Student: The target is a hexosyltransferase from placental mammals, with this sequence: MLAWLDEHVAFEFVLKADDDSFARLDAVLAELRARDPARRRRLYWGFFSGRGRVRPGGRWREAAWQLCDYYLPYALGGGYVLSADLVRYLRLSREYLRAWHSEDVSLGAWLAPVDVQREHDPRFDTEYKSRGCNNQYLVTHKQSLEDMLEKHRTLTHEGRLCKREVQLRLSYVYDWSAPPSQCCQRKEGIP

The starting design is a 64-residue minibinder: ERVIRVEVEVEDEDEEVEVEVEVDVDGDRAFLFVRNDDDDGDDYEVFIVIDPDGEIQVYVFRRR

Here is the predicted structure of the unmutated complex.
Amino acid sequence: MLAWLDEHVAFEFVLKADDDSFARLDAVLAELRARDPARRRRLYWGFFSGRGRVRPGGRWREAAWQLCDYYLPYALGGGYVLSADLVRYLRLSREYLRAWHSEDVSLGAWLAPVDVQREHDPRFDTEYKSRGCNNQYLVTHKQSLEDMLEKHRTLTHEGRLCKREVQLRLSYVYDWSAPPSQCCQRKEGIP
Amino acid sequence: ERVIRVEVEVEDEDEEVEVEVEVDVDGDRAFLFVRNDDDDGDDYEVFIVIDPDGEIQVYVFRRR
């Protein structure tokens, strides 16, 4: 699908979301518009999976992943942003790229040898289990229609995303100076 | 000023997908939610493309 977009559409950025996602497009646009030109190129922005051990069996198995015991860094598939130059790279390179079963894992691997500006952002609540609700969130996934309507109503009438902020799980920042097995320690004070 | 234009493209055979974008009268709020008529929530991927002028187009592709 990304290759099709590069072939048929003129764009600077793409935000990928799931069909059960709520996104604050105005806030995402504002973040992108505020960037200096150098920070708009080679951008891969989302919530990056950390310490993901490769599963040899089961439903999420990646039996063909023989690179190491851990996945290379990838943004979780519930929401992420790519700049157009990276999408172009993927289209032009596609005949050489190996695909794994998980599309987000594959994207991480395809971008691994590229000089990519990876930006981990806890405001993407895209982990399999939601961390709750924080008024700073830009994208949330696994939302019911009622959840989305409530968020829309609260933003429209009260100017905040969450009717009540709730932290169900701790978040993390991503340490890019460490290998993926050591990237990510959950701690308080992170959305 | 900041103009947000939304165009929804659905690949091929149509299932109706509802995409809502609301721009506040003060000019800067926009939201995305996507609902298809099926209730499993993982049938489609949604791509929101942003052009250099800040215009938005939404493309919906079947995942399966």
């Amino acid at each position: 699908m990304l290759a099709w977009l590069d072939e048929h559409v003129a764009f600077e950025f793409v935000l990928k979301a799931d069909d059960d996602s709520f996104a604050r497009l105005d806030a995402v646009l504002a973040e992108l518009r505020a960037r200096d030109p150098a920070r708009r190129r080679r951008l891969y922005w989302g919530f990056f999976s950390g310490r993901g051990r490769v599963r040899p069996g089961g439903r999420w198995r990646e039996a063909a992943w023989q690179l190491c015991d851990y996945y290379l860094p990838y943004a979780l598939g519930g929401g992420y942003v790519l700049s157009a130059d990276l999408v172009r790279y993927l289209r032009l390179s596609r005949e050489y790229l190996r695909a794994w079963h998980s599309e987000d894992v594959s994207l991480g691997a395809w971008l691994a040898p590229v000089d990519v500006q990876r930006e981990h952002d806890p405001r993407f609540d895209t982990e399999y289990k939601s961390r709750g609700c924080n008024n700073q969130y830009l994208v949330t996934h696994k939302q019911s229609l009622e959840d989305m309507l409530e968020k829309h109503r609260t933003l429209t009438h009260e100017g905040r995303l969450c009717k009540r902020e709730v932290q169900l799980r701790l978040s993390y920042v991503y340490d890019w100076s460490a290998p993926p097995s050591q990237c990510c320690q959950r701690k308080e004070g992170i959305p | 000023e900041r103009v947000i234009r939304v165009e929804v493209e659905v690949e091929d055979e149509d299932e109706e997908v509802e995409v809502e974008v609301e721009v506040d009268v003060d000019g800067d709020r926009a939201f995305l939610f996507v609902r298809n008529d099926d209730d499993d929530g993982d049938d489609y991927e949604v791509f929101i493309v942003i052009d250099p002028d800040g215009e938005i187009q939404v493309y919906v592709f079947r995942r399966r």

How does it sit?

Tutor: Binder strand 44–50 pairs backbone to backbone with target residues 12–19, and binder residues 30–32 pair with target residues 23–26. Side chains reach the surrounding helices. All structures and binding effects here are computed and would need testing in the laboratory.

Student: What does Ile50Met do? The binder's isoleucine touches target Phe13 and Leu29.

Tutor: Computed binding is essentially unchanged, so the starting design remains the parent, the best so far. Methionine also reaches target Val14, Leu15, Val28 and Leu32, suggesting a hydrophobic pocket with spare room.

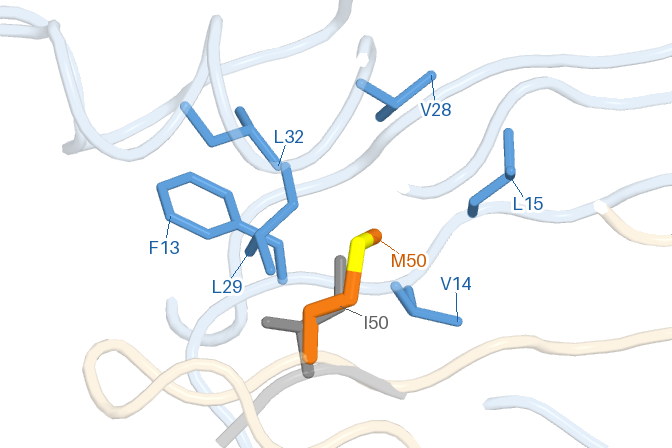
Ile50Met near Phe13, Leu15 and Leu29, with the old side chain gray, the new one orange and target residues blue. In every panel, a dashed line is a polar contact in that particular model; only those that persist from model to model count as bonds in the text.

Student: And Arg29Gln + Asp42Gln + Ile48Lys? On the target, Arg29 grazes Asp26, Leu155 and Gly159, Asp42 meets Asp19 and forms a salt bridge with Lys142, and Ile48 rests against Leu15 and Leu25.

Tutor: This mutant is predicted to be severely damaging, and it has no reliable placement on the target. Burying lysine's charge among leucines is a plausible cause, though the mutations are not separated.

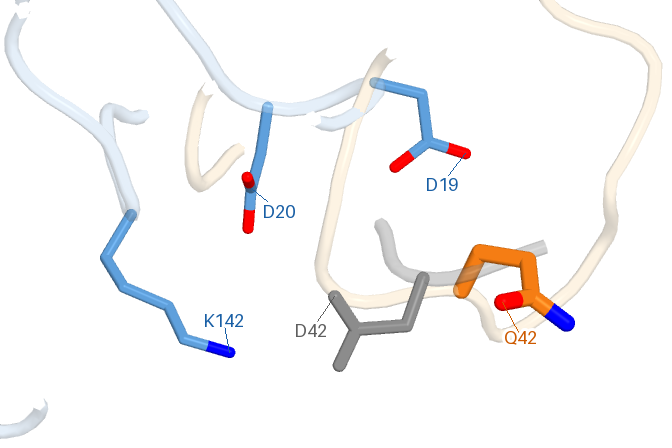
Asp42Gln near target Asp19, Asp20 and Lys142, with the mutant overlaid on the parent's pose.

Student: The binder's Phe33 lies against target Phe22 and Met148. What about Phe33Tyr?

Tutor: It is predicted to be tolerated, without gain. The ring keeps both partners and adds target Leu145 and Leu149, so the hydroxyl apparently fits.

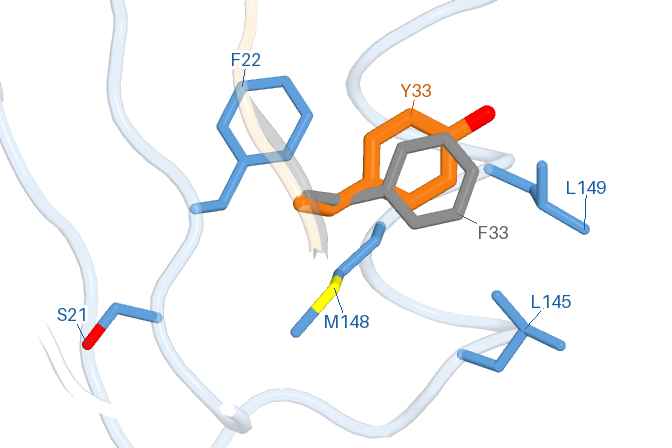
Phe33Tyr beside target Phe22, Leu145, Met148 and Leu149.

Student: What about Ile4Phe + Ala30Met + Ile50Phe? Ile4 touches target Leu29, Ala30 pairs with target Leu25 and Asp26, and Ile50 meets target Phe13 and Leu29.

Tutor: Computed binding holds level. Met30 keeps the backbone pairing and Phe50 adds target Val28 and Leu32, but Phe4 has no lasting contact and binder Ile56 leaves target Leu25. Gains and losses may cancel.

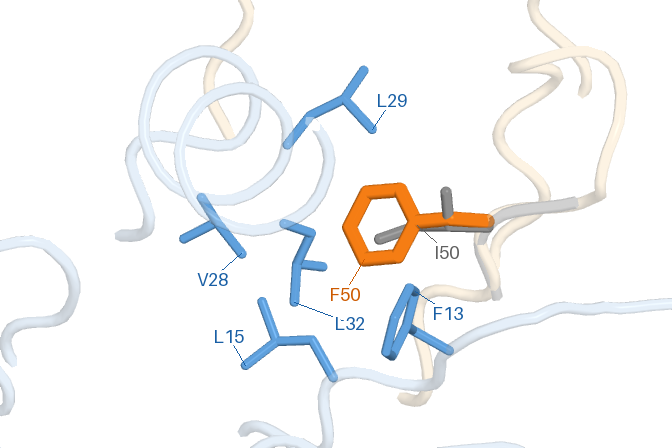
Ile50Phe among target Phe13, Val28, Leu29 and Leu32.

Student: How does Val3Met + Val49Ile fare? Val3 brushes target Arg33, and Val49 sits on target Leu5, Phe11 and Val14.

Tutor: The pair is computed to be neutral. Met3 finds no stable partner, while Ile49 trades target Leu5 for Val9, probably an even hydrophobic exchange.

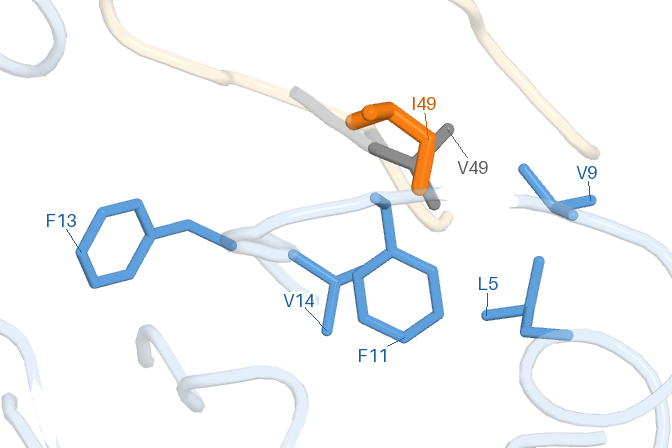
Val49Ile near target Leu5, Val9, Phe11 and Val14.

Student: And Val3Phe, at that same light contact with target Arg33?

Tutor: Again, computed binding hardly moves. The ring does not settle on the target either, so this loop position seems peripheral.

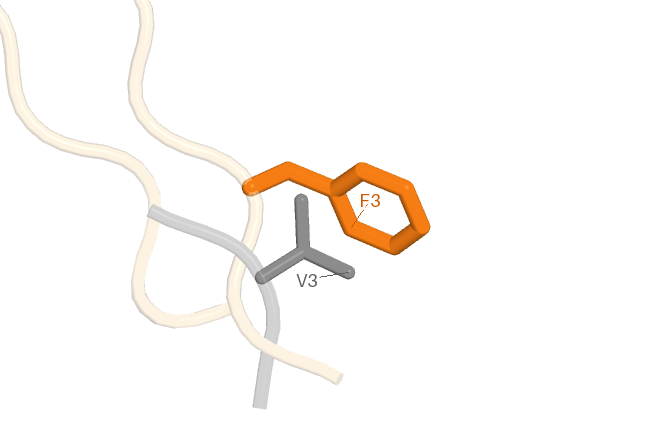
Val3Phe, with no target residue near enough to draw.

Student: What happens with Arg35Tyr + Val46His + Phe61Tyr? Arg35 touches target Leu145, Val46 pairs with target Ala17, and Phe61 contacts target Met1 and Trp4.

Tutor: Computed binding goes down, and the binder's position becomes uncertain. A bulkier, polar histidine might disturb the paired strand, but any of these mutations could be responsible.

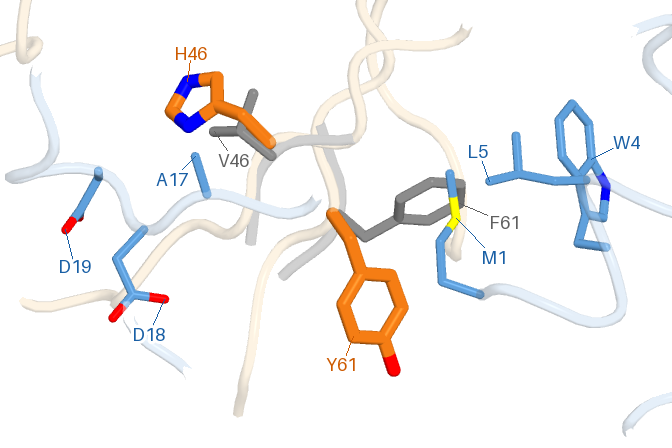
Val46His and Phe61Tyr near target Met1, Trp4, Ala17 and Asp19.

Student: What about Val49Ala + Phe61Arg? Val49 covers target Leu5, Phe11 and Val14, and Phe61 meets target Met1 and Trp4.

Tutor: Computed binding goes up, and this mutant becomes the parent. Ala49 keeps only target Phe11, while Arg61 stays on target Met1 and forms a salt bridge with Glu103. That charge pairing may outweigh the lost packing, although neither mutation is tested alone.

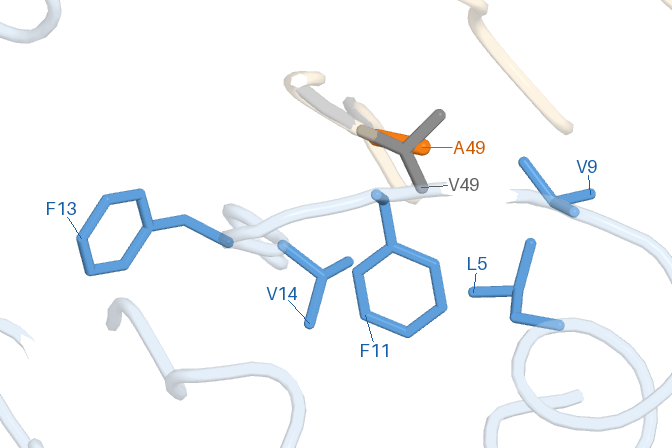
Val49Ala beside target Leu5, Phe11 and Val14.

Student: In this parent, Arg2 touches target Asp26 and Arg33. What does Arg2Pro do?

Tutor: The prediction is that it is tolerated, no more. Proline retains the Arg33 contact and removes a close pairing of positive charges, but loses Asp26, which may offset the relief.

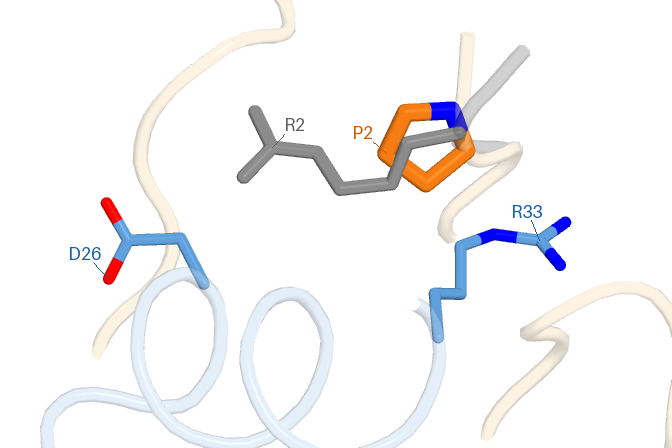
Arg2Pro near target Asp26 and Arg33.

Student: And Leu32Tyr + Phe33Tyr + Asp51Tyr? On the target, the binder's Leu32 pairs with Ala23 and touches Leu25, Phe33 meets Phe22, Met148 and Leu149, and Asp51 skims residues 10–12.

Tutor: Computed binding stays about the same. Tyr32 hydrogen-bonds to the backbone of target Asp18, Tyr33 bonds to target His152, and Tyr51 lies on target Ala10 and Phe11. However, binder Glu45 loses its salt bridge to target Lys16, perhaps cancelling those additions.

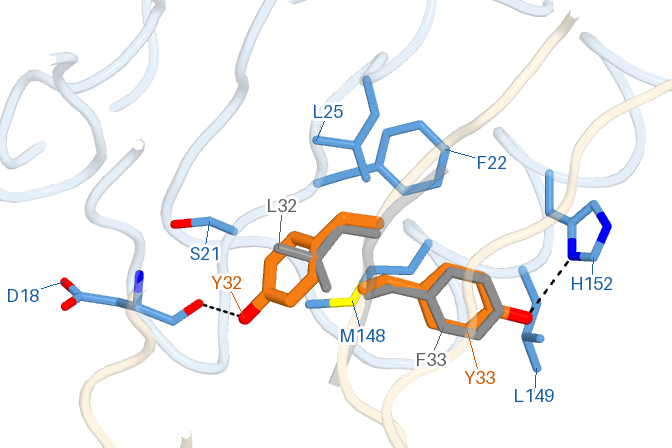
Leu32Tyr and Phe33Tyr near target Asp18, Phe22, Leu25 and His152.

Student: How about Glu22Tyr + Phe33Tyr + Ala49Phe? Glu22 has no persistent contact in this parent, Phe33 touches target Phe22, Met148 and Leu149, and Ala49 touches target Phe11.

Tutor: This is computed to be strongly favorable, and it becomes the parent. Tyr22 reaches target Thr156, Tyr33 hydrogen-bonds to target His152, and Phe49 spreads across target Leu5, Val9, Phe11 and Val14. Since Phe33Tyr alone was neutral earlier, the new rings at 22 and 49 are likelier contributors, probably by covering exposed surface.

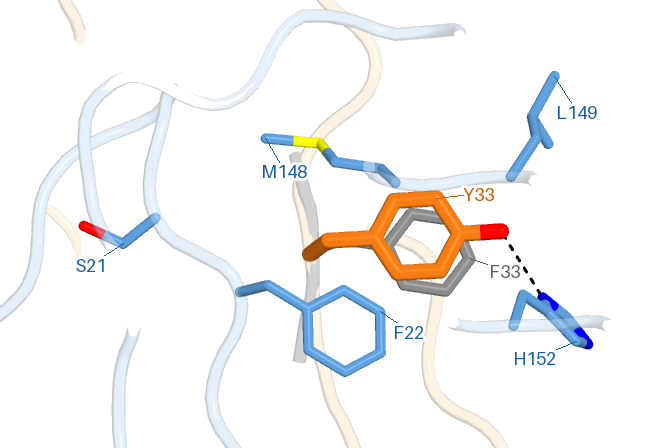
Phe33Tyr beside target Phe22, Met148 and His152.

Student: What about Tyr22Ala + Pro52Ala + Gln57Asn? On the target, Tyr22 touches Thr156, Pro52 meets Glu12, Phe13 and Arg33, and Gln57 grazes Val9.

Tutor: The combination is predicted to be damaging. Ala22 and Asn57 hold no contacts, Ala52 only brushes target Glu12, and binder Phe31 and Ile50 lose some packing too. The smaller side chains probably loosen both edges of the interface.

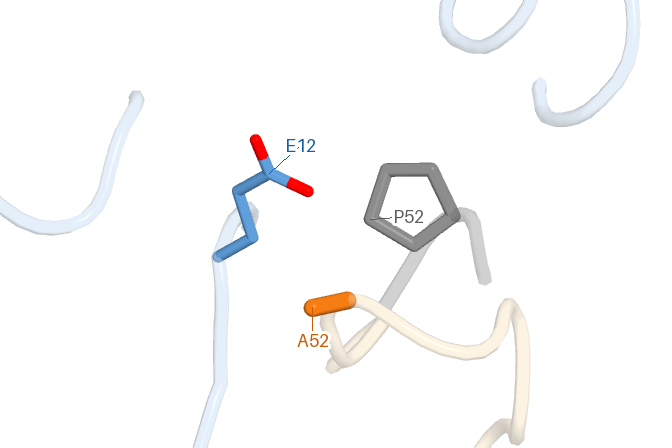
Pro52Ala near target Glu12, with the parent overlaid on the mutant's pose.

Student: And Tyr22Lys alone, replacing the ring on target Thr156?

Tutor: Computed binding goes down. Lysine finds no steady partner, and binder Phe31 also loses target Thr156. This isolates position 22 and suggests that the ring both packs and supports its neighbor.

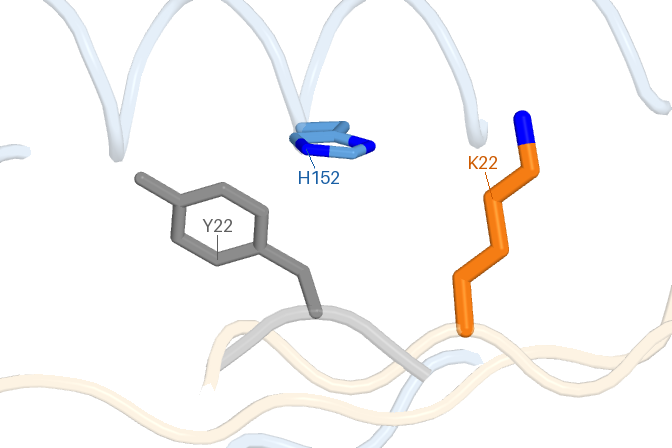
Tyr22Lys near target His152, with the parent overlaid on the mutant's pose.

Student: The binder's Phe47 contacts target Leu5, Val14 and Lys16. What does Phe47Leu do?

Tutor: It is computed to be neutral. Leucine keeps target Lys16 and picks up Trp4 in place of the others, so an aromatic ring seems optional here.

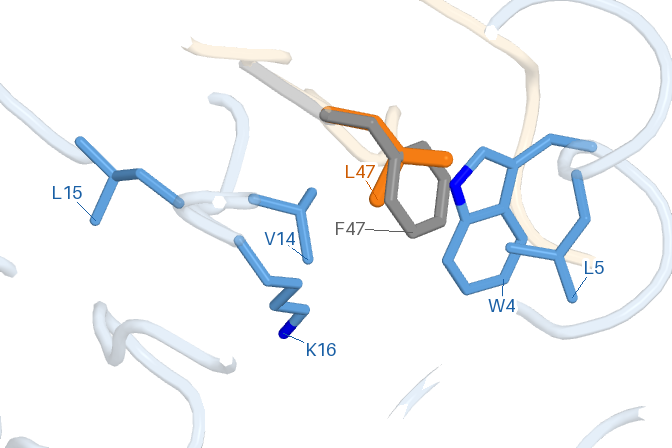
Phe47Leu among target Trp4, Leu5, Val14 and Lys16.

Student: What about Leu32Val + Ile50Val + Tyr59Arg? The binder's Leu32 touches target Leu25, Ile50 meets target Phe13 and Leu32, and Tyr59 rests on target Trp4.

Tutor: The mutant is computed to be unfavorable. Val32 keeps its contacts, Val50 no longer reaches target Leu32, and Arg59 exchanges Trp4 for a salt bridge with target Glu7. Binder Asn36 also loses its hydrogen bond to target Asp19. The new bridge may not repay these losses, but no single cause is isolated.

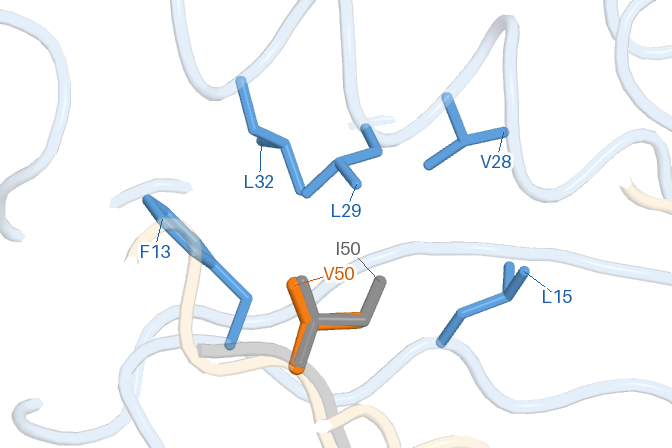
Ile50Val near target Phe13, Leu29 and Leu32.

Student: And Phe31Trp? The binder's Phe31 lies among target Phe22, His152, Leu155 and Thr156.

Tutor: It is predicted to be advantageous and is carried forward. Tryptophan keeps those partners and hydrogen-bonds to target His152, while binder Tyr33 gives up its own bond there and binder Tyr22 shifts from Thr156 onto His152. The larger ring, with its NH donor, probably suits this partly polar patch better.

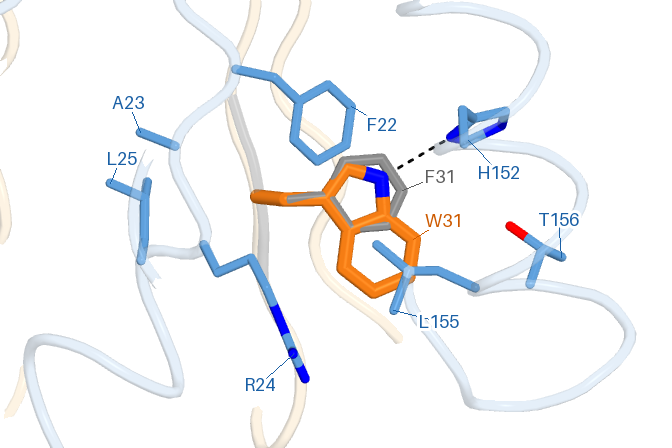
Phe31Trp among target Phe22, His152, Leu155 and Thr156.

Student: Which design comes out best overall?

Tutor: That mutant, which carries Glu22Tyr + Phe31Trp + Phe33Tyr + Val49Phe + Phe61Arg relative to the start. Its computed binding is far higher, and its modelled interface is confident. Its sequence is: ERVIRVEVEVEDEDEEVEVEVYVDVDGDRAWLYVRNDDDDGDDYEVFIFIDPDGEIQVYVRRRR

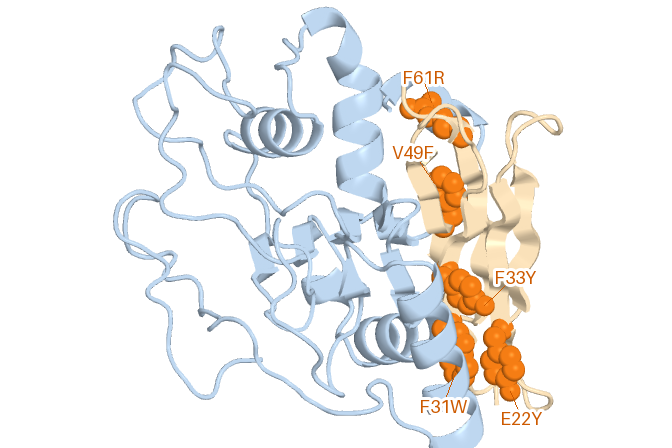
The final complex, with the target pale blue, the binder pale orange and side chains that differ from the start as orange spheres.

Student: So what does this target want from a binder?

Tutor: The predictions favor keeping the backbone pairing of binder residues 30–32 and 44–50, with aromatics at binder positions 22, 31 and 33 against target Phe22 and the helix carrying His152. Tyr22 and Trp31 have the most direct support, while position 33 accepts phenylalanine or tyrosine.

Along the longer paired stretch they favor hydrophobic side chains on the binder: phenylalanine or leucine at 47, isoleucine at 48, phenylalanine at 49, and isoleucine, methionine or phenylalanine at 50. Positive charge near target Glu103 also appears suitable, although in the final model binder Arg63 makes that salt bridge rather than Arg61.

They argue against lysine at binder position 22. With less certainty, because the mutations came in groups, they also disfavor a charge at 48, histidine at 46, smaller residues at 22, 50 and 52, and losing the ring at 59. Extra contacts alone often leave computed binding unchanged, and the mutations tried at binder positions 2 and 3 offer no predicted gain.